The target is a chitinase from Perkinsus olseni, or possibly one domain of that enzyme.

Target sequence: MKECFEAIKELKLVSGFRVEAAALGSIADLNFVDLAPSDPDFITDCYAKRAINNATLAGVKKETIVLGISVSAYPRVQGYSTAILDYHADPKGDGVIKLSGGNIYFNSQKRATDKLLLAERFGLHGIYLWGGFFFFQDLLPWDKRSLFYALARRA

The site runs from the target's strand at Gly126–Trp130, through the loop at Phe133–Trp142, to the helix bearing Phe148 and Ala152. The starting design is a 65-residue minibinder whose first strand pairs with that target strand.

Starting binder: MSKRYIFVPFFLNPETGEVVAIFDPNGKVVELKNYKYALVRYDPDEIPESEEEFLEKVRKVFEER

Folding the sequences together gives this model.
């Protein structure tokens, strides 16, 4: 029997392409909308706008939405720290690592900041940083290259 | 004007007190079947200056549960 992520009560989560809930945690009456790394476009503003629109069409109030920015990359099961430390990607770049075997797409500081600005313009409650099942990592919060640092300074 | 918040997930092993976060660039894959989960809210104007300061806030959140 496997137990994952049962520390917190029910969490209503609305993904970008459908309204489905997955319990990840609960903070009052907030609705967490995950920009899941299931598609190379997950890092774009268009993807985020579709996710927010789908939630509001499903009756979710914008001011209760917390927009989820993934620290995981697509298509690989790797994270932001791998992109910066191992692949030497530009933290402020467009979130694309070009490889002969196919591109890796990830939320750079630029892409994450774009989402923070989008959340502000749409009047959302906030943003959150989240990884996938294997908890792909951001850099430490005080590291100027981290997603956390960029988001905190930009706000 | 609306204040924006940053939420970060943390996991606590209730038997050992171990805390796992997404901020460990050298982190290892960890099975979390018995860990407790919390979303910690950070004020965007309050960046922790050390691991010790950062983790103290996390521990307080778990203590309040």
């Amino acid at each position: 029997m496997k137990e994952c992520f049962e520390a917190i009560k029910e969490l209503k989560l609305v993904s970008g392409f459908r309204v489905e809930a997955a319990a990840l945690g609960s903070i009052a009456d907030l609705n967490f909308v995950d920009l899941a790394p299931s598609d190379p476009d997950f890092i774009t503003d268009c993807y985020a706008k579709r996710a927010i629109n789908n939630a509001t069409l499903a009756g979710v109030k914008k001011e209760t939405i917390v927009l989820g920015i993934s620290v995981s990359a697509y298509p690989r099961v790797q994270g932001y720290s791998t992109a910066i430390l191992d692949y030497h990607a530009d933290p402020k770049g467009d979130g694309v690592i070009k490889l002969s075997g196919g591109n890796i797409y990830f939320n750079s500081q630029k892409r994450a900041t774009d989402k923070l600005l989008l959340a502000e313009r749409f009047g959302l409650h906030g943003i959150y940083l989240w990884g996938g099942f294997f908890f792909f990592q951001d850099l430490l919060p005080w590291d100027k290259r981290s997603l956390f640092y960029a988001l905190a300074r930009r706000a | 004007m609306s204040k924006r918040y940053i939420f970060v997930p943390f996991f606590l092993n209730p038997e050992t007190g171990e805390v796992v976060a997404i901020f460990d660039p050298n982190g290892k894959v960890v099975e979390l079947k018995n860990y407790k989960y919390a979303l910690v809210r950070y004020d965007p104007d309050e960046i922790p200056e050390s691991e010790e300061e950062f983790l103290e806030k996390v521990r307080k959140v778990f203590e309040e549960r």

Every structure and every verdict on binding here comes from computation, not measurement. Each design mutates the incumbent, the best binder up to that point, and is compared with it.

## Design 1

P25I/L32F is predicted to bind more weakly than the starting design. The binder's loop residue Pro25 rests against the target's Leu139 and Leu140, while binder Leu32 has no consistent partner. The mutant cannot be placed reliably, so its contacts are unknown. Losing proline's ring may loosen the loop, but either mutation could be responsible.

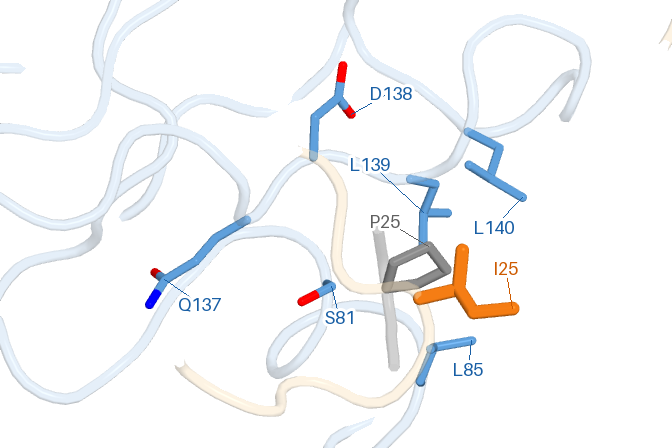
P25I near the target's Leu139 and Leu140, with the old side chain gray, the new one orange and target residues blue. Throughout, dashed lines are the polar contacts of just the one model drawn; the text goes by what most predictions agree on, which may be fewer bonds.

## Design 2

With R4W/F7Q, predicted affinity is lower. Binder Arg4 forms a salt bridge with the target's Glu120, and Phe7, in the paired strand, lies against the target's Leu30, Val66, His125 and Tyr128. No dependable pose emerges. Tryptophan cannot keep the salt bridge, and polar glutamine seems a poor match for that largely hydrophobic patch.

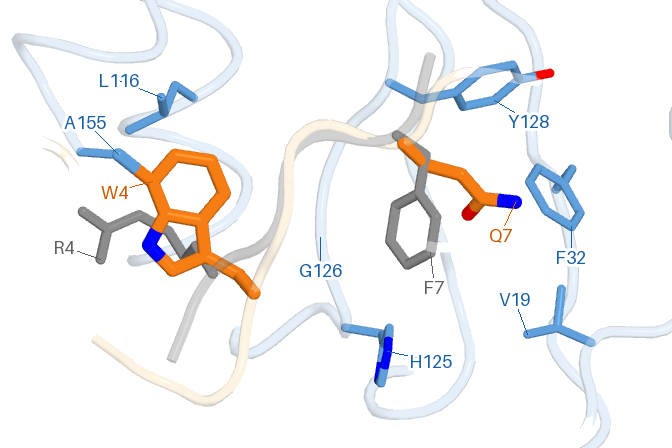
F7Q and R4W, with target residues including Phe32, Leu116, His125 and Tyr128.

## Design 3

Y35V/Y42F leaves predicted affinity about the same, and the incumbent stays. Binder position 35 has no stable contact either way. Position 42, in the third strand, meets the target's Phe148 with or without its hydroxyl, suggesting that the ring is what counts. The pose shifts, and binder Arg4 exchanges its salt bridge for hydrogen bonds to the target's backbone.

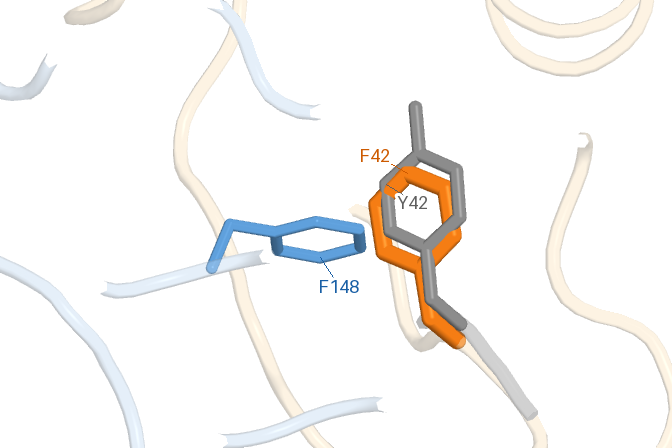
Y42F beside the target's Phe148.

## Design 4

V8L/S50G is predicted to diminish binding. Binder Val8, in the paired strand, contacts the target's Phe148, and the loop residue Ser50 only grazes Trp142. The mutant's placement is uncertain. Leucine may crowd the interface and favors strands less than valine does, while glycine may make the loop too flexible.

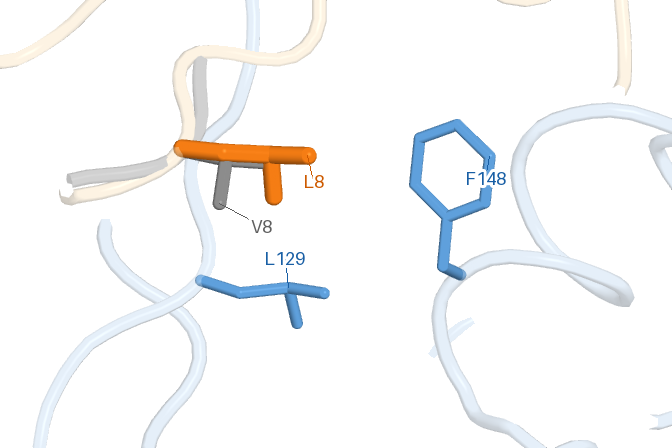
V8L with the target's Leu129 and Phe148.

## Design 5

D45G/R65Q is predicted to bind more tightly and becomes the incumbent. Binder Asp45 has no lasting contact, whereas Gly45 makes a backbone-to-backbone hydrogen bond with the target's Ala152. Glycine's conformational freedom plausibly lets this loop approach the helix. The binder's last residue stays unengaged as arginine or glutamine, so Gly45 is the likelier contributor, though it is not tested alone.

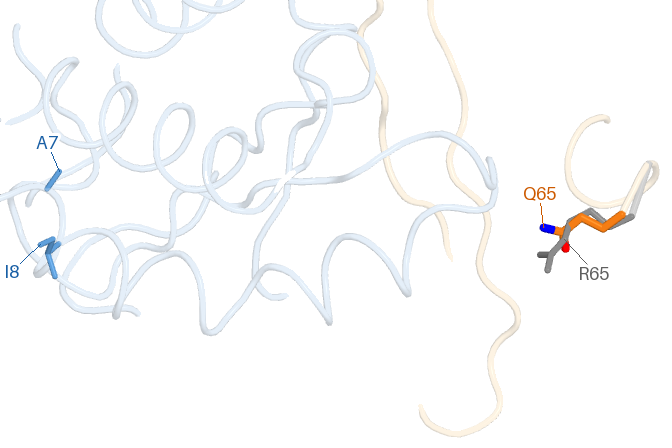
R65Q with the target's Ala7 and Ile8.

## Design 6

Predicted affinity is lower for P9L/N13D/A21E/E51K. Binder Pro9 sits against the target's Trp130, but in a shifted pose Leu9 only brushes the target's Leu11, Leu129 and Gly131. Binder position 21 loses a faint contact with Phe133, position 13 remains unengaged, and position 51 still skims Trp142. Giving up the tryptophan contact may matter, although three charge changes accompany it.

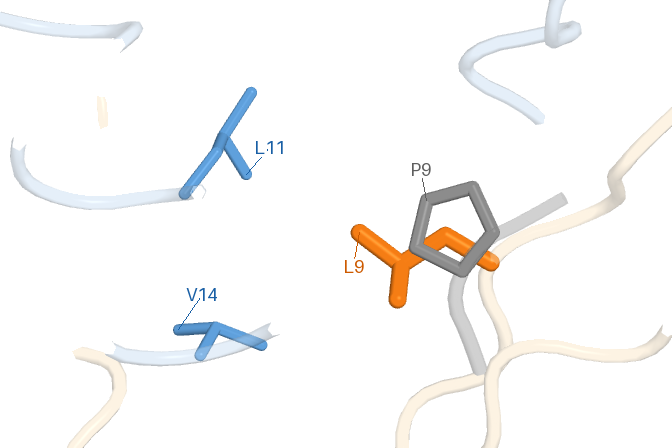
P9L near the target's Leu11 and Val14, with the old binder laid onto the new pose.

## Design 7

L39K/P44I is predicted to bind worse. In the binder's third strand, Lys39 keeps leucine's contact with the target's Phe32 and adds Tyr128. In the following loop, Ile44 adds the target's Arg154 to proline's contact with Ala155. These gains may be outweighed by placing a charge against aromatic rings, or by binder Ile47 slipping off Phe148 and Arg4 off Leu116.

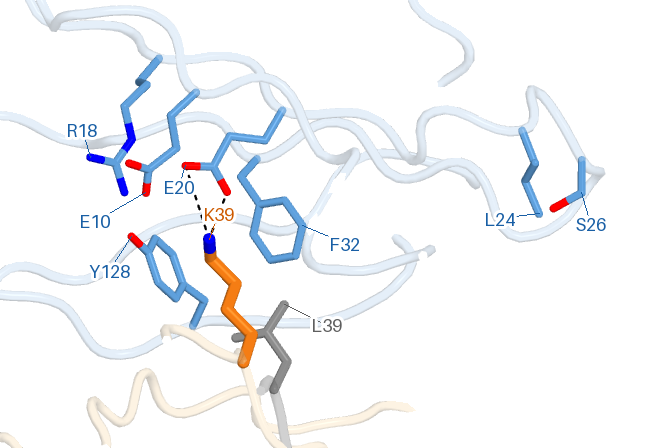
L39K among target residues including Phe32 and Tyr128.

## Design 8

A21V/P25Y/G45W/I47Y is predicted to bind far more weakly. In the incumbent, binder Gly45 hydrogen-bonds to the target's Ala152, and Ile47 nestles against Phe148, Tyr149, Ala152 and Arg153. Ala21 and Pro25 touch the target only lightly. The mutant has no trustworthy pose. All four loop residues grow, and two large rings beside the target's helix could well prevent a close approach.

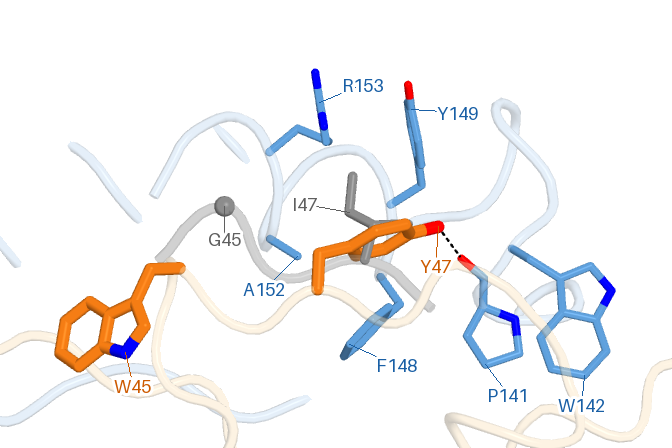
I47Y and G45W with target residues including Phe148, Tyr149, Ala152 and Arg153.

## Design 9

D24L/L32A makes little difference to predicted affinity and is not kept. Binder Asp24 hardly reaches the target's Asp138, whereas Leu24 bonds to it backbone to backbone and contacts Ser81 and Leu139. Meanwhile, shortening binder Leu32 removes its contact with the target's Phe133. The gain in one loop may cancel the loss in the other.

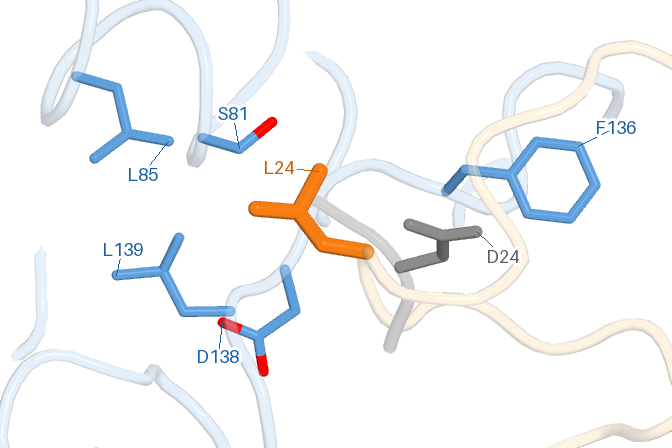
D24L with target residues including Ser81, Asp138 and Leu139.

## Design 10

V29E/L39I is predicted to boost binding, and both mutations carry forward. Binder Ile39 retains the target's Phe32 and also reaches Phe17, while binder Phe7 gains contact with Phe32. Loop position 29 lies against the target's Phe134 as either valine or glutamate. A branched, strand-favoring hydrophobe seems to suit the aromatic patch facing position 39, though Glu29 may share the credit.

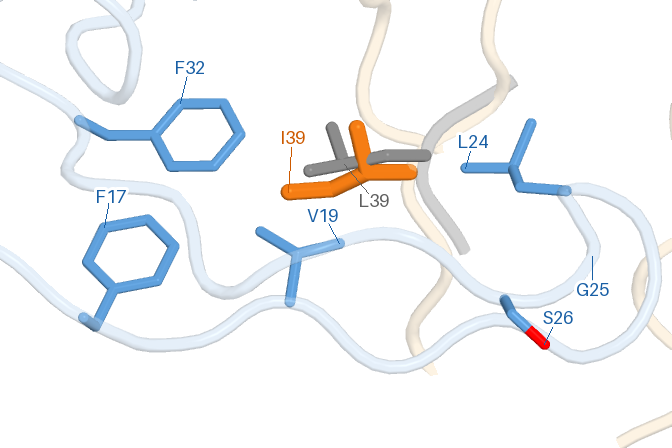
L39I with target residues including Phe17, Val19 and Phe32.

## Design 11

Predicted affinity is higher with A21N/F54L, making this the new incumbent. In the binder's helix, Leu54 keeps the target's Pro141 but lets go of Trp142. Loop position 21 moves its slight contacts from the target's Phe133 and Gln137 to Phe135 and Phe136. The benefit may be indirect: binder Pro9 and Phe11 now settle on Trp130, and Ile22 on Asp138, even as Arg4 loses its hydrogen bonds to the target's backbone.

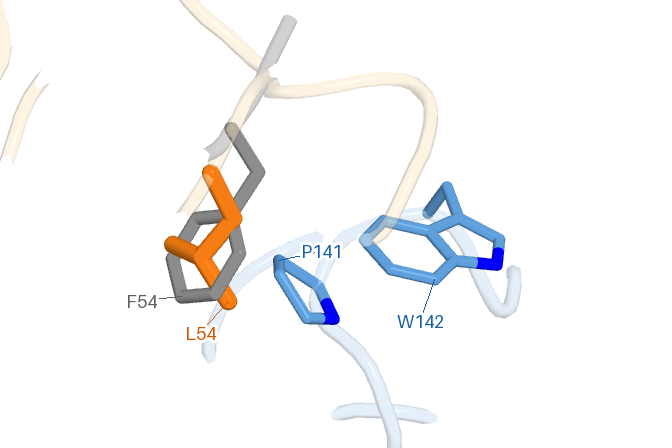
F54L beside the target's Pro141 and Trp142.

## Design 12

F11V/E46T is predicted to bind much worse. Binder Phe11, in the first strand, spans the target's Trp130 and Phe135, but valine reaches only Phe135. Loop position 46 is marginal to Phe148 and Ala152 before and after. The lost aromatic contact with Trp130 is the most apparent explanation, although the two mutations are not separated.

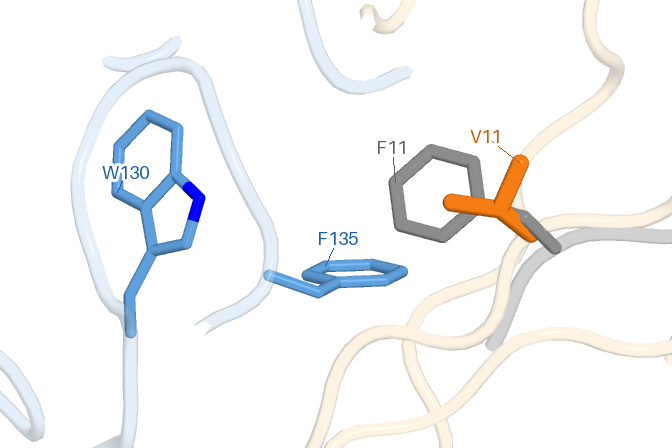
F11V with the target's Trp130 and Phe135.

## Design 13

R41K/I47Q is predicted to diminish binding. Binder position 41 has no regular partner as either residue. Gln47 keeps the target's Phe148, Tyr149 and Ala152, loses Arg153, and hydrogen-bonds to the backbone of Pro141. That bond may not repay the cost of putting an amide on a greasy surface. Binder Ile22 and Pro44 also lose contacts, while Ile6 gains one.

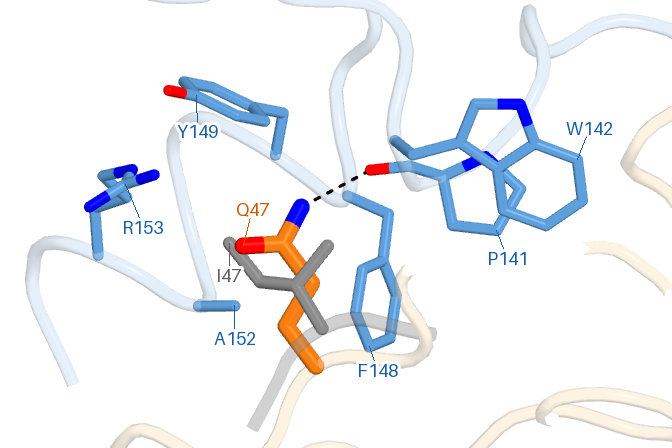
I47Q with target residues including Pro141, Phe148, Tyr149 and Ala152.

## Design 14

For F7N/P48Y, predicted affinity is far lower. Binder Phe7 covers the target's Leu30, Phe32, Val66, His125 and Tyr128, with its backbone bonded to Ile127 and Leu129. The loop residue Pro48 rests on the target's Pro141 and Phe148. As with Gln7, the complex cannot be modeled with confidence. Both results suggest that position 7 needs a large hydrophobe, but each involves a second mutation.

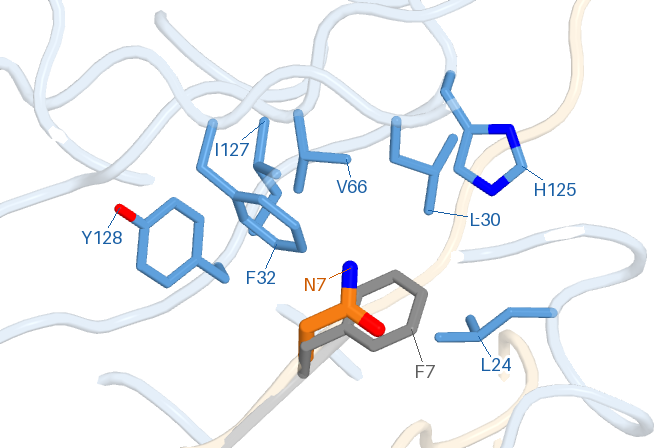
F7N with target residues including Leu30, Phe32, Val66 and Tyr128.

## Design 15

P9F/V20A is predicted to bind about as well as the incumbent, which stands. Unlike Leu9 earlier, binder Phe9 holds on to the target's Trp130, and it adds Phe32 and Tyr128. Binder Arg4 also gains hydrogen bonds to the target's backbone. In the second strand, however, Ala20 gives up valine's contacts with the target's Phe135 and Phe136, which may offset those gains.

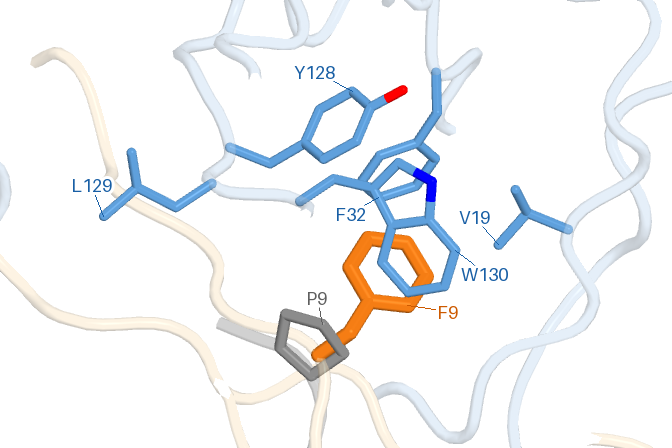
P9F with target residues including Phe32, Tyr128 and Trp130.

## Design 16

R4A/A38S/Y42F/S50N is predicted to bind better and takes over as the incumbent. Binder Arg4 has by now only glancing contacts, whereas Ala4 lies against the target's Gly126 and hydrogen-bonds through its backbone to Glu120. A small residue may let the start of the strand sit closer. Binder Ser38 stays unengaged, Phe42 keeps Phe148, and Asn50 still grazes Trp142. Binder Leu54 regains Trp142, but Lys3 comes near the target's like-charged Arg154. No one mutation can be credited.

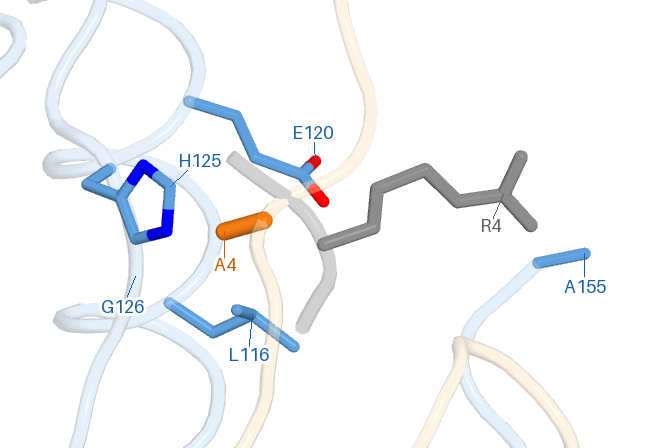
R4A with target residues including Glu120, His125 and Gly126.

## Design 17

Y5H/L54I is predicted to bind much more weakly. Binder His5 keeps tyrosine's contact with the target's His125 and its backbone bonds to His125 and Ile127. Ile54 adds the target's Pro141 and Phe148 to Trp142. Yet the pose shifts, and although new contacts form elsewhere, binder Ala4 loses Glu120 and Gly126 and Ile6 loses Phe148. The altered seating may cost more than the additions return.

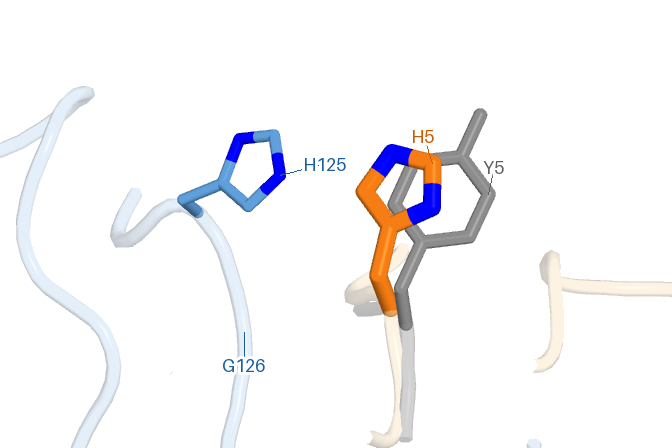
Y5H beside the target's His125 and Gly126.

## Design 18

I6L/V30A has lower predicted affinity. Binder Ile6, in the paired strand, fits among the target's Ile127, Phe148, Leu151 and Ala152, and leucine keeps all but Ala152. Binder loop position 30 gains only a faint touch on Phe134. Since leucine is equally hydrophobic, isoleucine's shape or strand preference may be what matters.

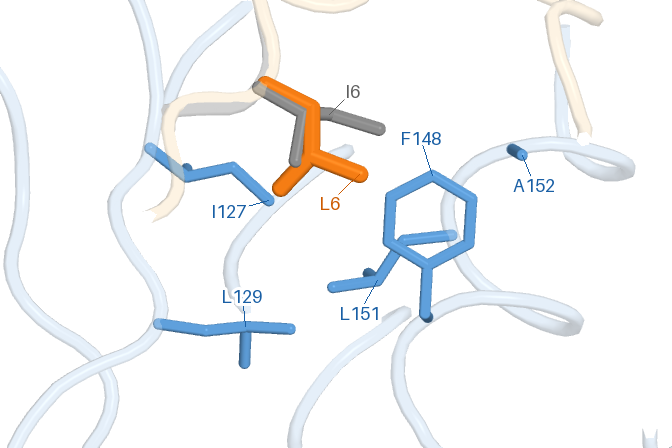
I6L with target residues including Ile127, Phe148, Leu151 and Ala152.

## Design 19

R41E/N50S is predicted to bind worse. Binder position 41 goes from no stable contact to brushing the target's His125, and position 50 remains at the edge of Trp142. Binder Lys3 even moves away from Arg154. The contacts do not explain this result.

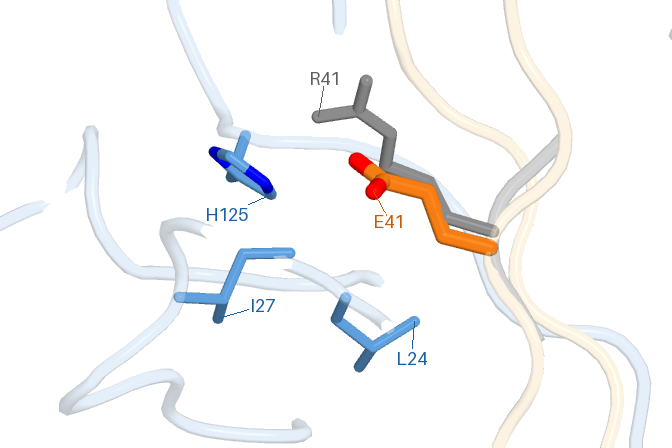
R41E with the target's Leu24, Ile27 and His125.

## The resulting binder

Design 16 is the best overall. It carries R4A/A21N/V29E/A38S/L39I/Y42F/D45G/S50N/F54L/R65Q, has a confidently modeled interface, and is predicted to bind far more tightly than the starting design.

Final binder: MSKAYIFVPFFLNPETGEVVNIFDPNGKEVELKNYKYSIVRFDPGEIPENEEELLEKVRKVFEEQ

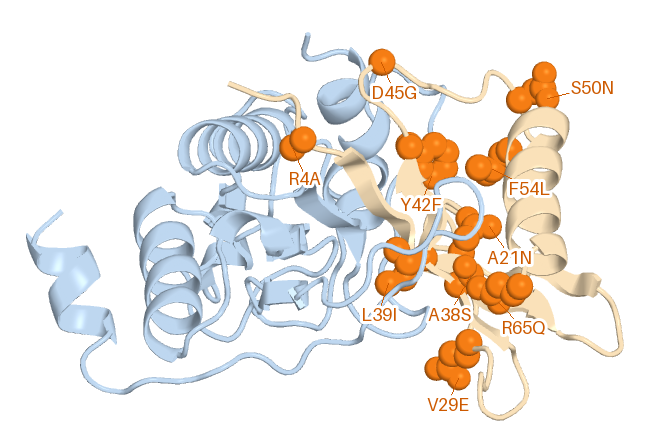
The final complex, with the target pale blue, the binder pale orange and side chains that differ from the start as orange spheres.

## What the target wants

The predictions favor a binder strand whose positions 5 and 7 pair with the target's His125, Ile127 and Leu129. Along it, they favor a small residue at 4, tyrosine at 5, isoleucine at 6 and valine at 8 against Phe148, and phenylalanine at 7 for the patch around Leu30 and Tyr128. The target's Trp130 is best served by rings: proline or possibly phenylalanine at binder position 9, and phenylalanine at 11.

Around this core, the favored binder has Ile39 against the target's Phe17 and Phe32, an aromatic at 42 on Phe148, Gly45 bonded to Ala152, Ile47 on the same helix, and Leu54 by Trp142. Binder Ile22, Phe23 and Pro25 hold the target's Asp138–Pro141 stretch, though the first two are never varied.

Because mutations always come in groups, these preferences are inferences. The predictions argue against polar or charged residues at binder positions 7, 39 and 47, bulky rings at 45 and 47, and a smaller residue at 11. They also counsel against assuming that leucine and isoleucine are interchangeable, or accepting new peripheral contacts that unseat the paired strand.